Mutating a minibinder against an REase AHJR-like domain-containing protein

The target is an REase AHJR-like domain-containing protein from Burkholderiales.

Target sequence: MNTPSNRTEYDAQVQQLKKKFESDGYEVIIDPQSPELPFELPDYSPDLVVKKPDGGGFIVEVKTTHTRTSAERYQSIANIVRQNHGWRFLLVTIDDLNIPAFAENIIGWDELEEKLKTTRSLIDSNHAEAAVLYLWSIFEAAMRKLAITEAMPIERLPAVKMLNQLYTVGYISVDEFSTVKTFLNMRNGITHGFGTSPDGPLLESFFRIVSALIAEWKVYSSEPSLDASC

Starting binder: SRKELKKLMNKAKIEGKKLIKAFIKAKVKYDDLEEKEDDGEFTDKDKVKMEYYKNKMAALQQQIAATRAILLAVIALLAQ

Co-folded model of the target and the binder:
């Protein structure tokens, strides 16, 4: 894609985002000027400001698929935005047409743990293909939940890109990452009809990893102990 | 006791978050140098900095793994 093509696609994506947010009841300001910003954003001009009717909202950056901005830069912006109660930073790719409910509708850790119980039942009932697919969906949701609660602006990236980012920053170890990648290859073979058979030991190994990660990430997302005076 | 386990869990949580933040900062510096290397503007001083951040990331990953092991062990004990 060349610069004129990216600009045309950028304008189209911005208008689609505006329409989607407005249909969900948000007020949208495209290319906001300094007085239109809800708080100070040093050396940064967002593509959209999205306001909830009762306060809070989203600071939105739309990027092309060909440009990479420093991970430190995006995380710094996200940290500033998170300091303002009810606000989140969203990094949206030029082709992102799936805008799920934001923050207040995200699946809870307890619901994810209940889904793990369902996964165990599927495994124990010899529904291994269903278990493979369901377990991957649980892991993907867990990664997205972590990203949102830790204010990492990655929750709208494809699952593999979320995985790579979480591995890179240390939320996922080298050994865990290796097993997850192997499992993904098996899951893709099953999903795309290549005649792949579920590998029981691999399914069990990934189940243990997802269970442990959810338990750990739930702790990272929790408030500090109320007994701080102890 | 459960009270002591919860204190250890909270300490492991705080330490883990600090280590992950430090890793992110080191990784960004490393990535910036890697891009500079690909662009062909890479000095001997840049090579020394790149090795420094590489070693720092490796050390932080070991510390993160140790902290995660403590946290997972505490979570398991609290589940009993």
């Amino acid at each position: 894609m060349n610069t004129p093509s990216n600009r045309t696609e950028y304008d189209a994506q911005v208008q689609q985002l505006k329409k989607k947010f407005e249909s969900d009841g948000y007020e949208v300001i495209i290319d906001p000027q300094s007085p239109e910003l809800p708080f100070e954003l040093p050396d940064y001009s967002p593509d959209l400001v999205v306001k909830k009717p009762d306060g809070g909202g989203f600071i939105v950056e739309v990027k092309t698929t060909h440009t990479r901005t420093s991970a430190e830069r995006y995380q710094s912006i996200a940290n500033i935005v998170r300091q303002n109660h009810g606000w989140r930073f969203l990094l949206v790719t030029i082709d992102d047409l799936n805008i799920p409910a934001f923050a207040e509708n995200i699946i809870g850790w307890d619901e994810l743990e209940e889904k793990l119980k369902t996964t165990r039942s599927l495994i124990d009932s010899n529904h291994a293909e269903a278990a493979v697919l369901y377990l991957w969906s649980i892991f993907e949701a867990a990664m997205r939940k972590l990203a949102i609660t830790e204010a990492m602006p990655i929750e709208r990236l494809p699952a593999v890109k979320m995985l790579n980012q979480l591995y890179t920053v240390g939320y996922i170890s080298v050994d865990e990452f290796s097993t997850v990648k192997t499992f993904l290859n098996m899951r893709n073979g099953i999903t795309h009809g290549f005649g792949t058979s579920p590998d029981g030991p691999l399914l069990e190994s990934f189940f243990r990893i997802v269970s442990a990660l959810i338990a750990e990430w739930k702790v990272y997302s929790s408030e500090p102990s109320l007994d701080a005076s102890c | 006791s459960r009270k002591e386990l919860k204190k250890l869990m909270n300490k492991a949580k705080i330490e883990g978050k600090k280590l992950i933040k430090a890793f992110i900062k080191a990784k960004v510096k490393y990535d910036d140098l890697e891009e500079k290397e690909d662009d062909g503007e890479f000095t001997d001083k840049d090579k020394v900095k790149m090795e420094y951040y590489k070693n720092k990331m490796a050390a932080l990953q070991q510390q993160i793994a140790a902290t995660r092991a403590i946290l997972l062990a505490v979570i398991a004990l609290l589940a009993q």

All structures and binding outcomes here are computational predictions, not experimental measurements.

Does the I20W variant outperform the starting binder? Yes, it is predicted to bind far better. In the binder's first helix, I20 lies against target V169 and Y171. Tryptophan keeps both and also reaches target M152 and Y220, so its broad ring probably covers nonpolar surface left open in this design. The binder's K13 loses a hydrogen bond to target S222. This variant becomes the parent sequence, the best design so far and the basis for further mutations.

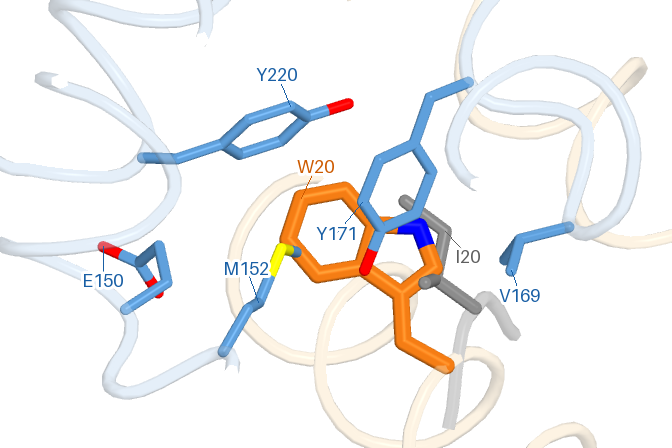
I20W, with the old side chain in gray, the new one in orange, and target M152, V169, Y171 and Y220 in blue. The close-ups each come from a single predicted structure, whose polar contacts are dashed; the discussion ignores those that don't recur across predictions.

Is I64L bad news for binding? Yes, predicted binding suffers greatly. I64, in the binder's second helix, rests on target V169 and G170, while the leucine variant has no reliable modelled placement. Glycine leaves the target backbone exposed, and moving the side chain's branch point may spoil a close fit there. The parent sequence keeps I64.

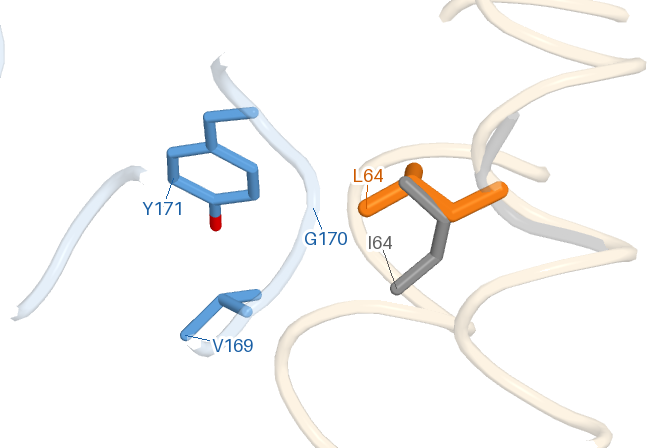
I64L laid onto the parent's pose, beside target V169, G170 and Y171.

Is the K27A/I75G variant a stronger binder? No, it is predicted to be much weaker and is discarded. The binder's K27, in the first helix, touches target E72 and T168, and its I75, in the second, touches target A215, E216 and V219. With both shortened, no dependable complex emerges. Lost packing and a helix loosened by glycine are plausible causes, but the two mutations cannot be judged separately.

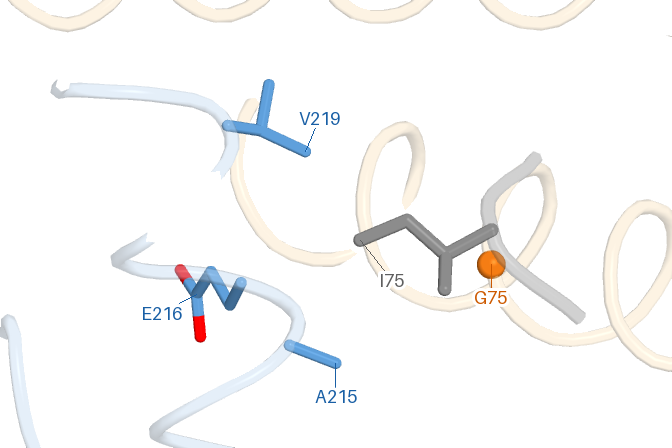
I75G laid onto the parent's pose, near target A215, E216 and V219.

Does M9A outperform the parent sequence? No, its computed binding is far worse, so M9 stays. This first-helix methionine leans on target V219, and with alanine the binder's placement becomes uncertain. A methyl group is probably too short to reach the valine.

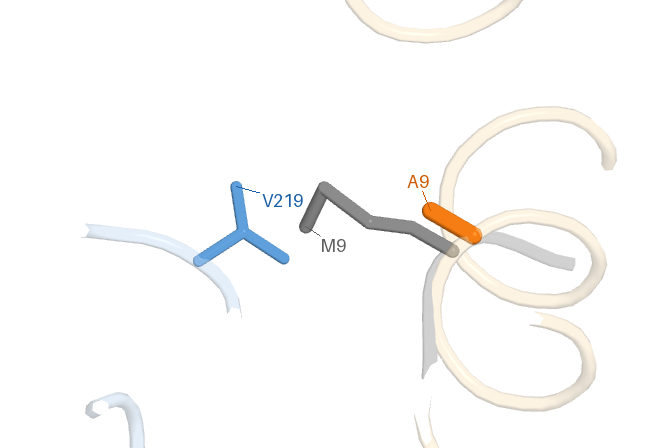
M9A beside target V219.

Does K27P hurt binding? Yes, severely in the prediction, and it is dropped. The binder's lysine lies along target E72 and T168, whereas the proline variant finds no convincing bound arrangement. Proline lacks both lysine's reach and a backbone amide hydrogen, so it may distort the first helix as well as give up contacts.

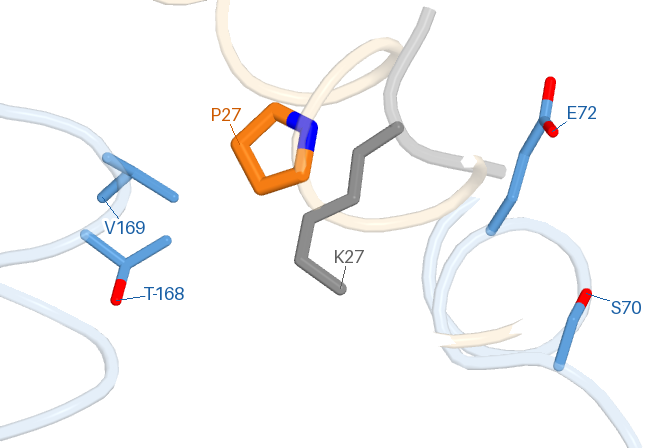
K27P with target S70, E72, T168 and V169.

Does D31G make a stronger binder? No, it is predicted to be weaker, and D31 stays. This first-helix aspartate sits near the like charge of target E72. Glycine only grazes target R73, and the binder's K27 gains a salt bridge to E72. These seemingly helpful changes do not explain the loss, though glycine's flexibility may destabilize the helix.

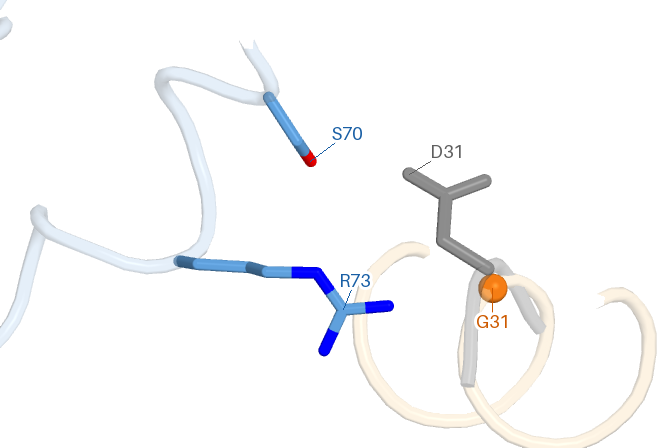
D31G near target S70 and R73.

Is it fair to say that K27M outperforms the parent sequence? No, it falls far short in the prediction and is set aside. Methionine still touches target E72 but loses T168. The binder also loses W20's contact with target M152 and D32's salt bridge to target R73. New links from binder K13 to target S222 and binder E34 to target R68 do not compensate. A long side chain apparently is not enough here, and positive charge near E72 may matter.

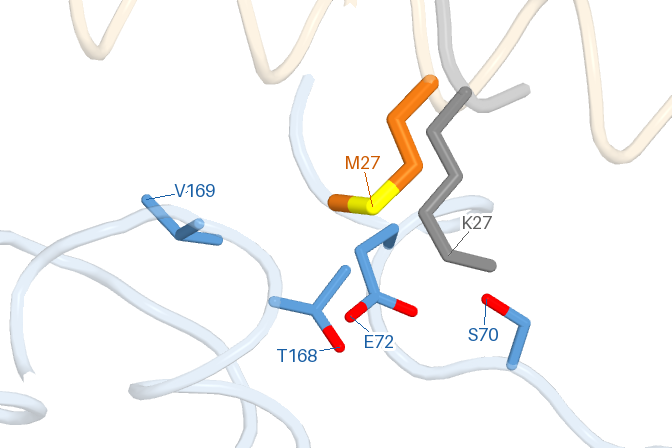
K27M with target S70, E72, T168 and V169.

Is W20D bad for binding? Yes, predicted binding drops sharply, so W20 stays. The binder's tryptophan covers target M152, V169, Y171 and Y220, while the aspartate variant cannot be placed with confidence. Burying a short, charged group against this largely nonpolar patch probably costs its bound water with little in return.

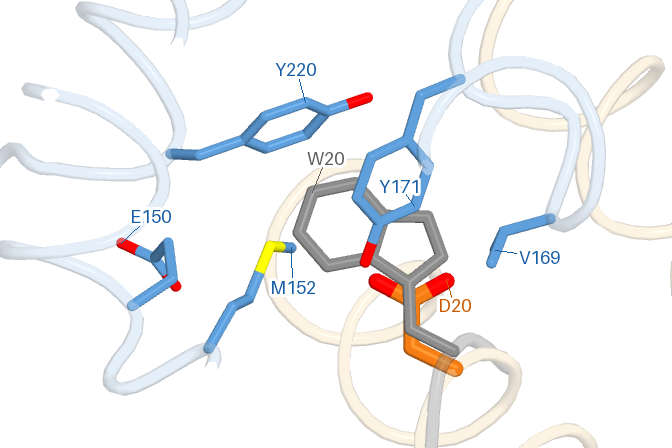
W20D laid onto the parent's pose, among target E150, M152, V169, Y171 and Y220.

Is the K27E variant a stronger binder? No, it is expected to be much weaker and is not kept. The binder's lysine meets target E72 and T168, but glutamate yields no trustworthy complex. Repulsion from E72 is a reasonable inference, although the poor showing of neutral replacements suggests that losing lysine is costly in itself.

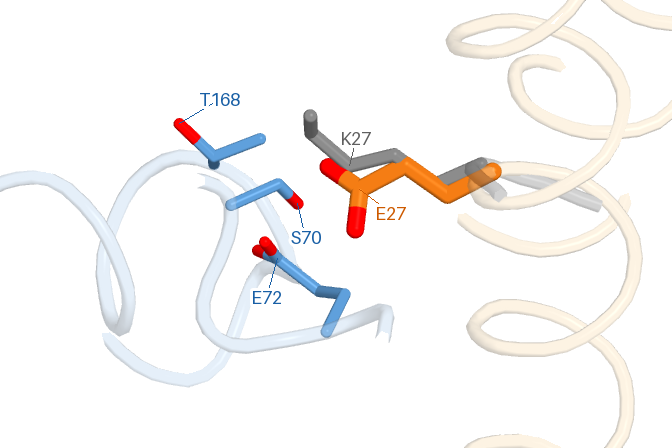
K27E laid onto the parent's pose, near target S70, E72 and T168.

Does I24Y improve on the parent sequence? No, its modelled binding is far worse, so I24 remains. This first-helix isoleucine fits against target E72 and Q75. With tyrosine the bound position is unresolved, perhaps because the long, rigid ring crowds the site.

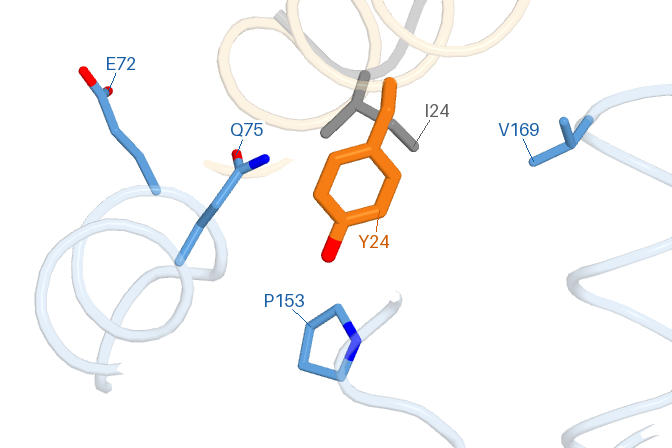
I24Y with target E72, Q75, P153 and V169.

Is Q61N/R68K bad news for binding? Yes, the predicted loss is large, and neither mutation is kept. In the binder's second helix, Q61 hydrogen bonds to the backbone of target T168. The binder's R68 hydrogen bonds to the backbone of target Y171 and forms salt bridges with target E176 and E216. The variant has no well-defined pose. Both replacements are shorter, and lysine offers fewer hydrogen bond donors than arginine, so either or both could be responsible.

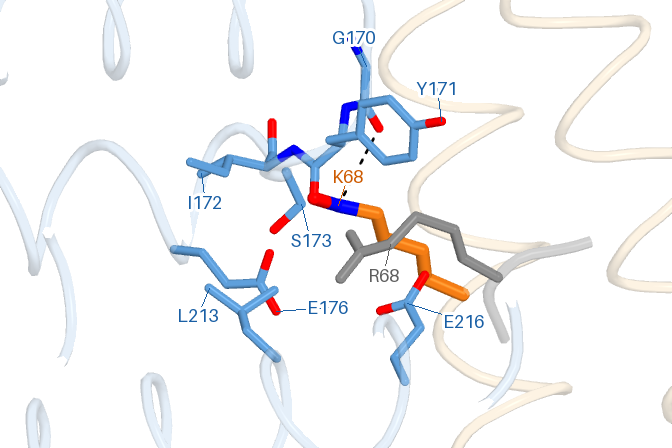
R68K near target Y171, S173, E176 and E216.

Does M9Q/G16F bind more strongly? Yes, it is predicted to be stronger and becomes the parent sequence. Glutamine preserves the contact with target V219. In the binder's first helix, G16 has no steady partner, whereas phenylalanine meets target Y171 and Y220. The binder's K13 gains a hydrogen bond to the backbone of target V219 and its K27 a salt bridge to target E72, though its Q61 loses the bond to target T168. The aromatic packing is an appealing explanation, but neither mutation is tested alone.

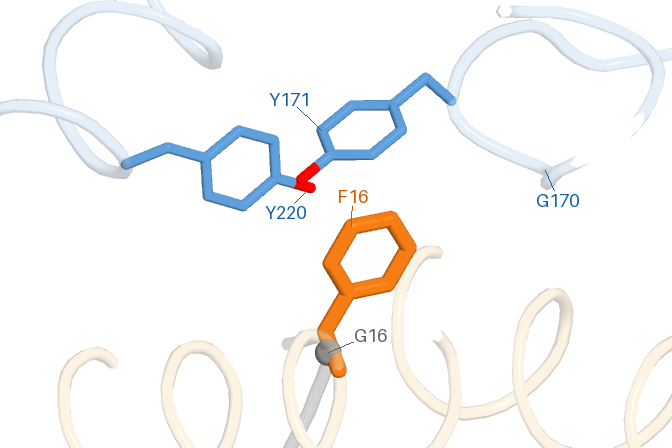
G16F beside target G170, Y171 and Y220.

Does R68S outperform this parent sequence? No, it is computed to bind far worse, so R68 stays. The binder's arginine bridges target E176 and E216, and the serine variant has no credible placement. Being short and neutral, serine presumably cannot satisfy this acidic pair.

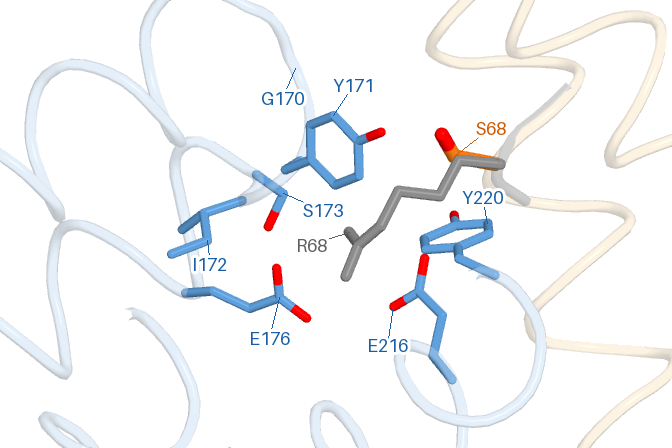
R68S laid onto the parent's pose, near target Y171, E176 and E216.

Does W20I harm binding? No, predicted binding rises, and this variant becomes the parent sequence. The binder's tryptophan now touches target Q75, M152, V169 and Y171, while isoleucine sits on V169, G170 and Y171. The preference at this position has reversed since M9Q/G16F. The binder's F16 covers target Y220, which W20 no longer reaches, so a second large ring may be redundant or awkward one helical turn away. A residue's value can depend on its neighbors.

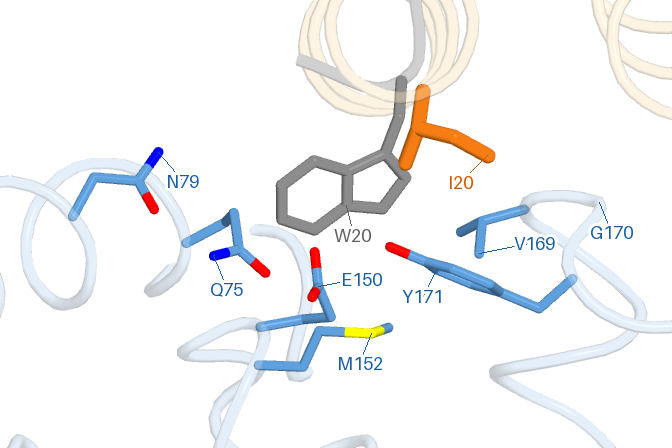
W20I with target Q75, M152, V169, G170 and Y171.

Is the Q9Y/K17Y variant a stronger binder? No, it is predicted to be much weaker and is discarded. The binder's Y9 still touches target V219. Its first-helix K17 forms a salt bridge with target E150 and both packs against target Y220 and hydrogen bonds to its backbone, whereas Y17 only touches and hydrogen bonds to E150. The binder shifts, and its K13 loses backbone bonds to target V219 and S222. Lost charge, added bulk or both may be the cause.

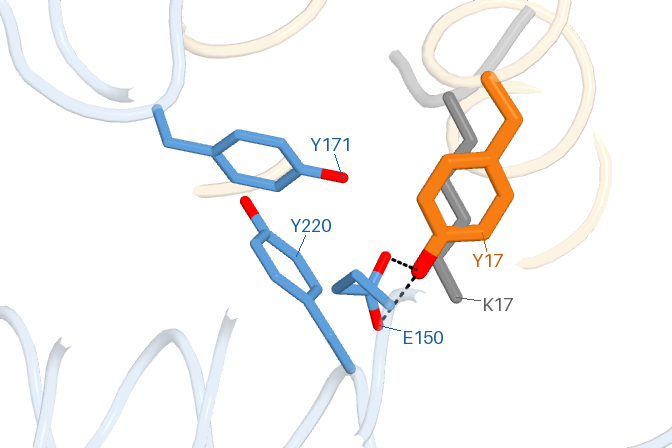
K17Y beside target E150, Y171 and Y220.

Does F16L do better than the parent sequence? No, its predicted binding is worse, so F16 stays. Leucine retains target Y220 but misses Y171. The binder also loses K13's hydrogen bond to the backbone of target V219 and I20's contact with target G170. Phenylalanine's flat ring seems better able to span both tyrosines.

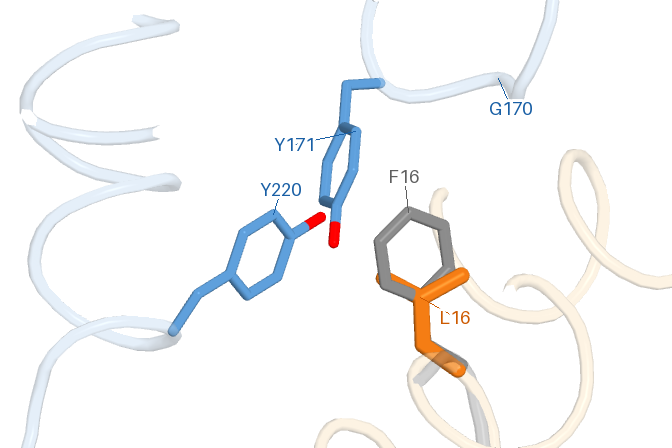
F16L with target G170, Y171 and Y220.

Is I20V bad news for binding? No, the prediction is about the same, and the parent sequence keeps I20. Valine gives up target G170 but holds V169 and Y171. With the binder's F16 present, a small branched nonpolar residue appears sufficient here.

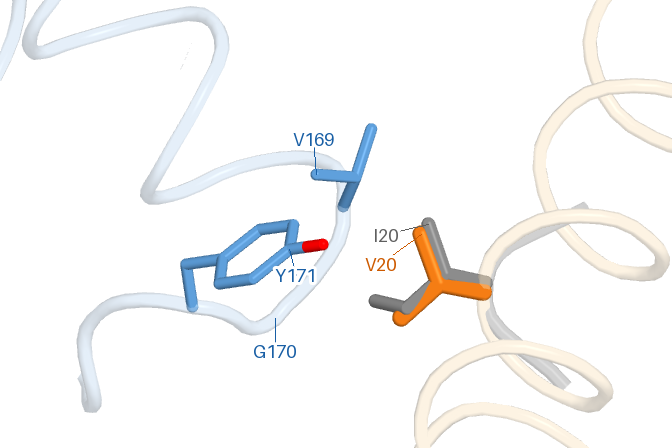
I20V beside target V169, G170 and Y171.

The best design overall carries M9Q/G16F, with position 20 back at its original isoleucine. It is predicted to bind far better than the starting binder, with a confidently modelled interface.

Final binder: SRKELKKLQNKAKIEFKKLIKAFIKAKVKYDDLEEKEDDGEFTDKDKVKMEYYKNKMAALQQQIAATRAILLAVIALLAQ

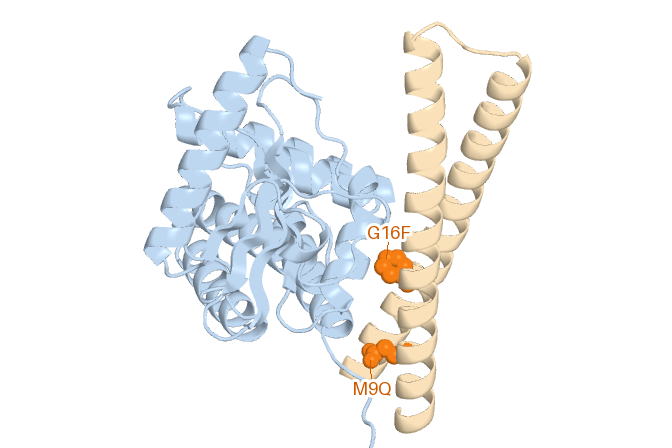
The final complex, with the target in pale blue, the binder in pale orange and side chains that differ from the start as orange spheres.

Against this target, the predictions favor nonpolar cover over target V169, G170, Y171 and Y220. The best combination tried is phenylalanine at binder position 16, isoleucine or valine at 20, and isoleucine at 64. Tryptophan at 20 helps in the design with M9 and G16 but is disfavored alongside Q9 and F16. Binder position 9 appears to need enough length to reach target V219, as methionine and glutamine have. The binder's I24 is favored over tyrosine, and its I75 seems worth keeping, though it is changed only as part of a pair.

Around that patch, the predictions favor long, positive side chains facing the target's glutamates: binder K27 at target E72, binder R68 at target E176 and E216 and, on less direct evidence, binder K17 at target E150. The binder's K13 adds hydrogen bonds to the target backbone. The results argue against negative charge at binder positions 20 and 27, against introducing glycine or proline into the helices, and against assuming that a swap as mild as isoleucine to leucine is harmless.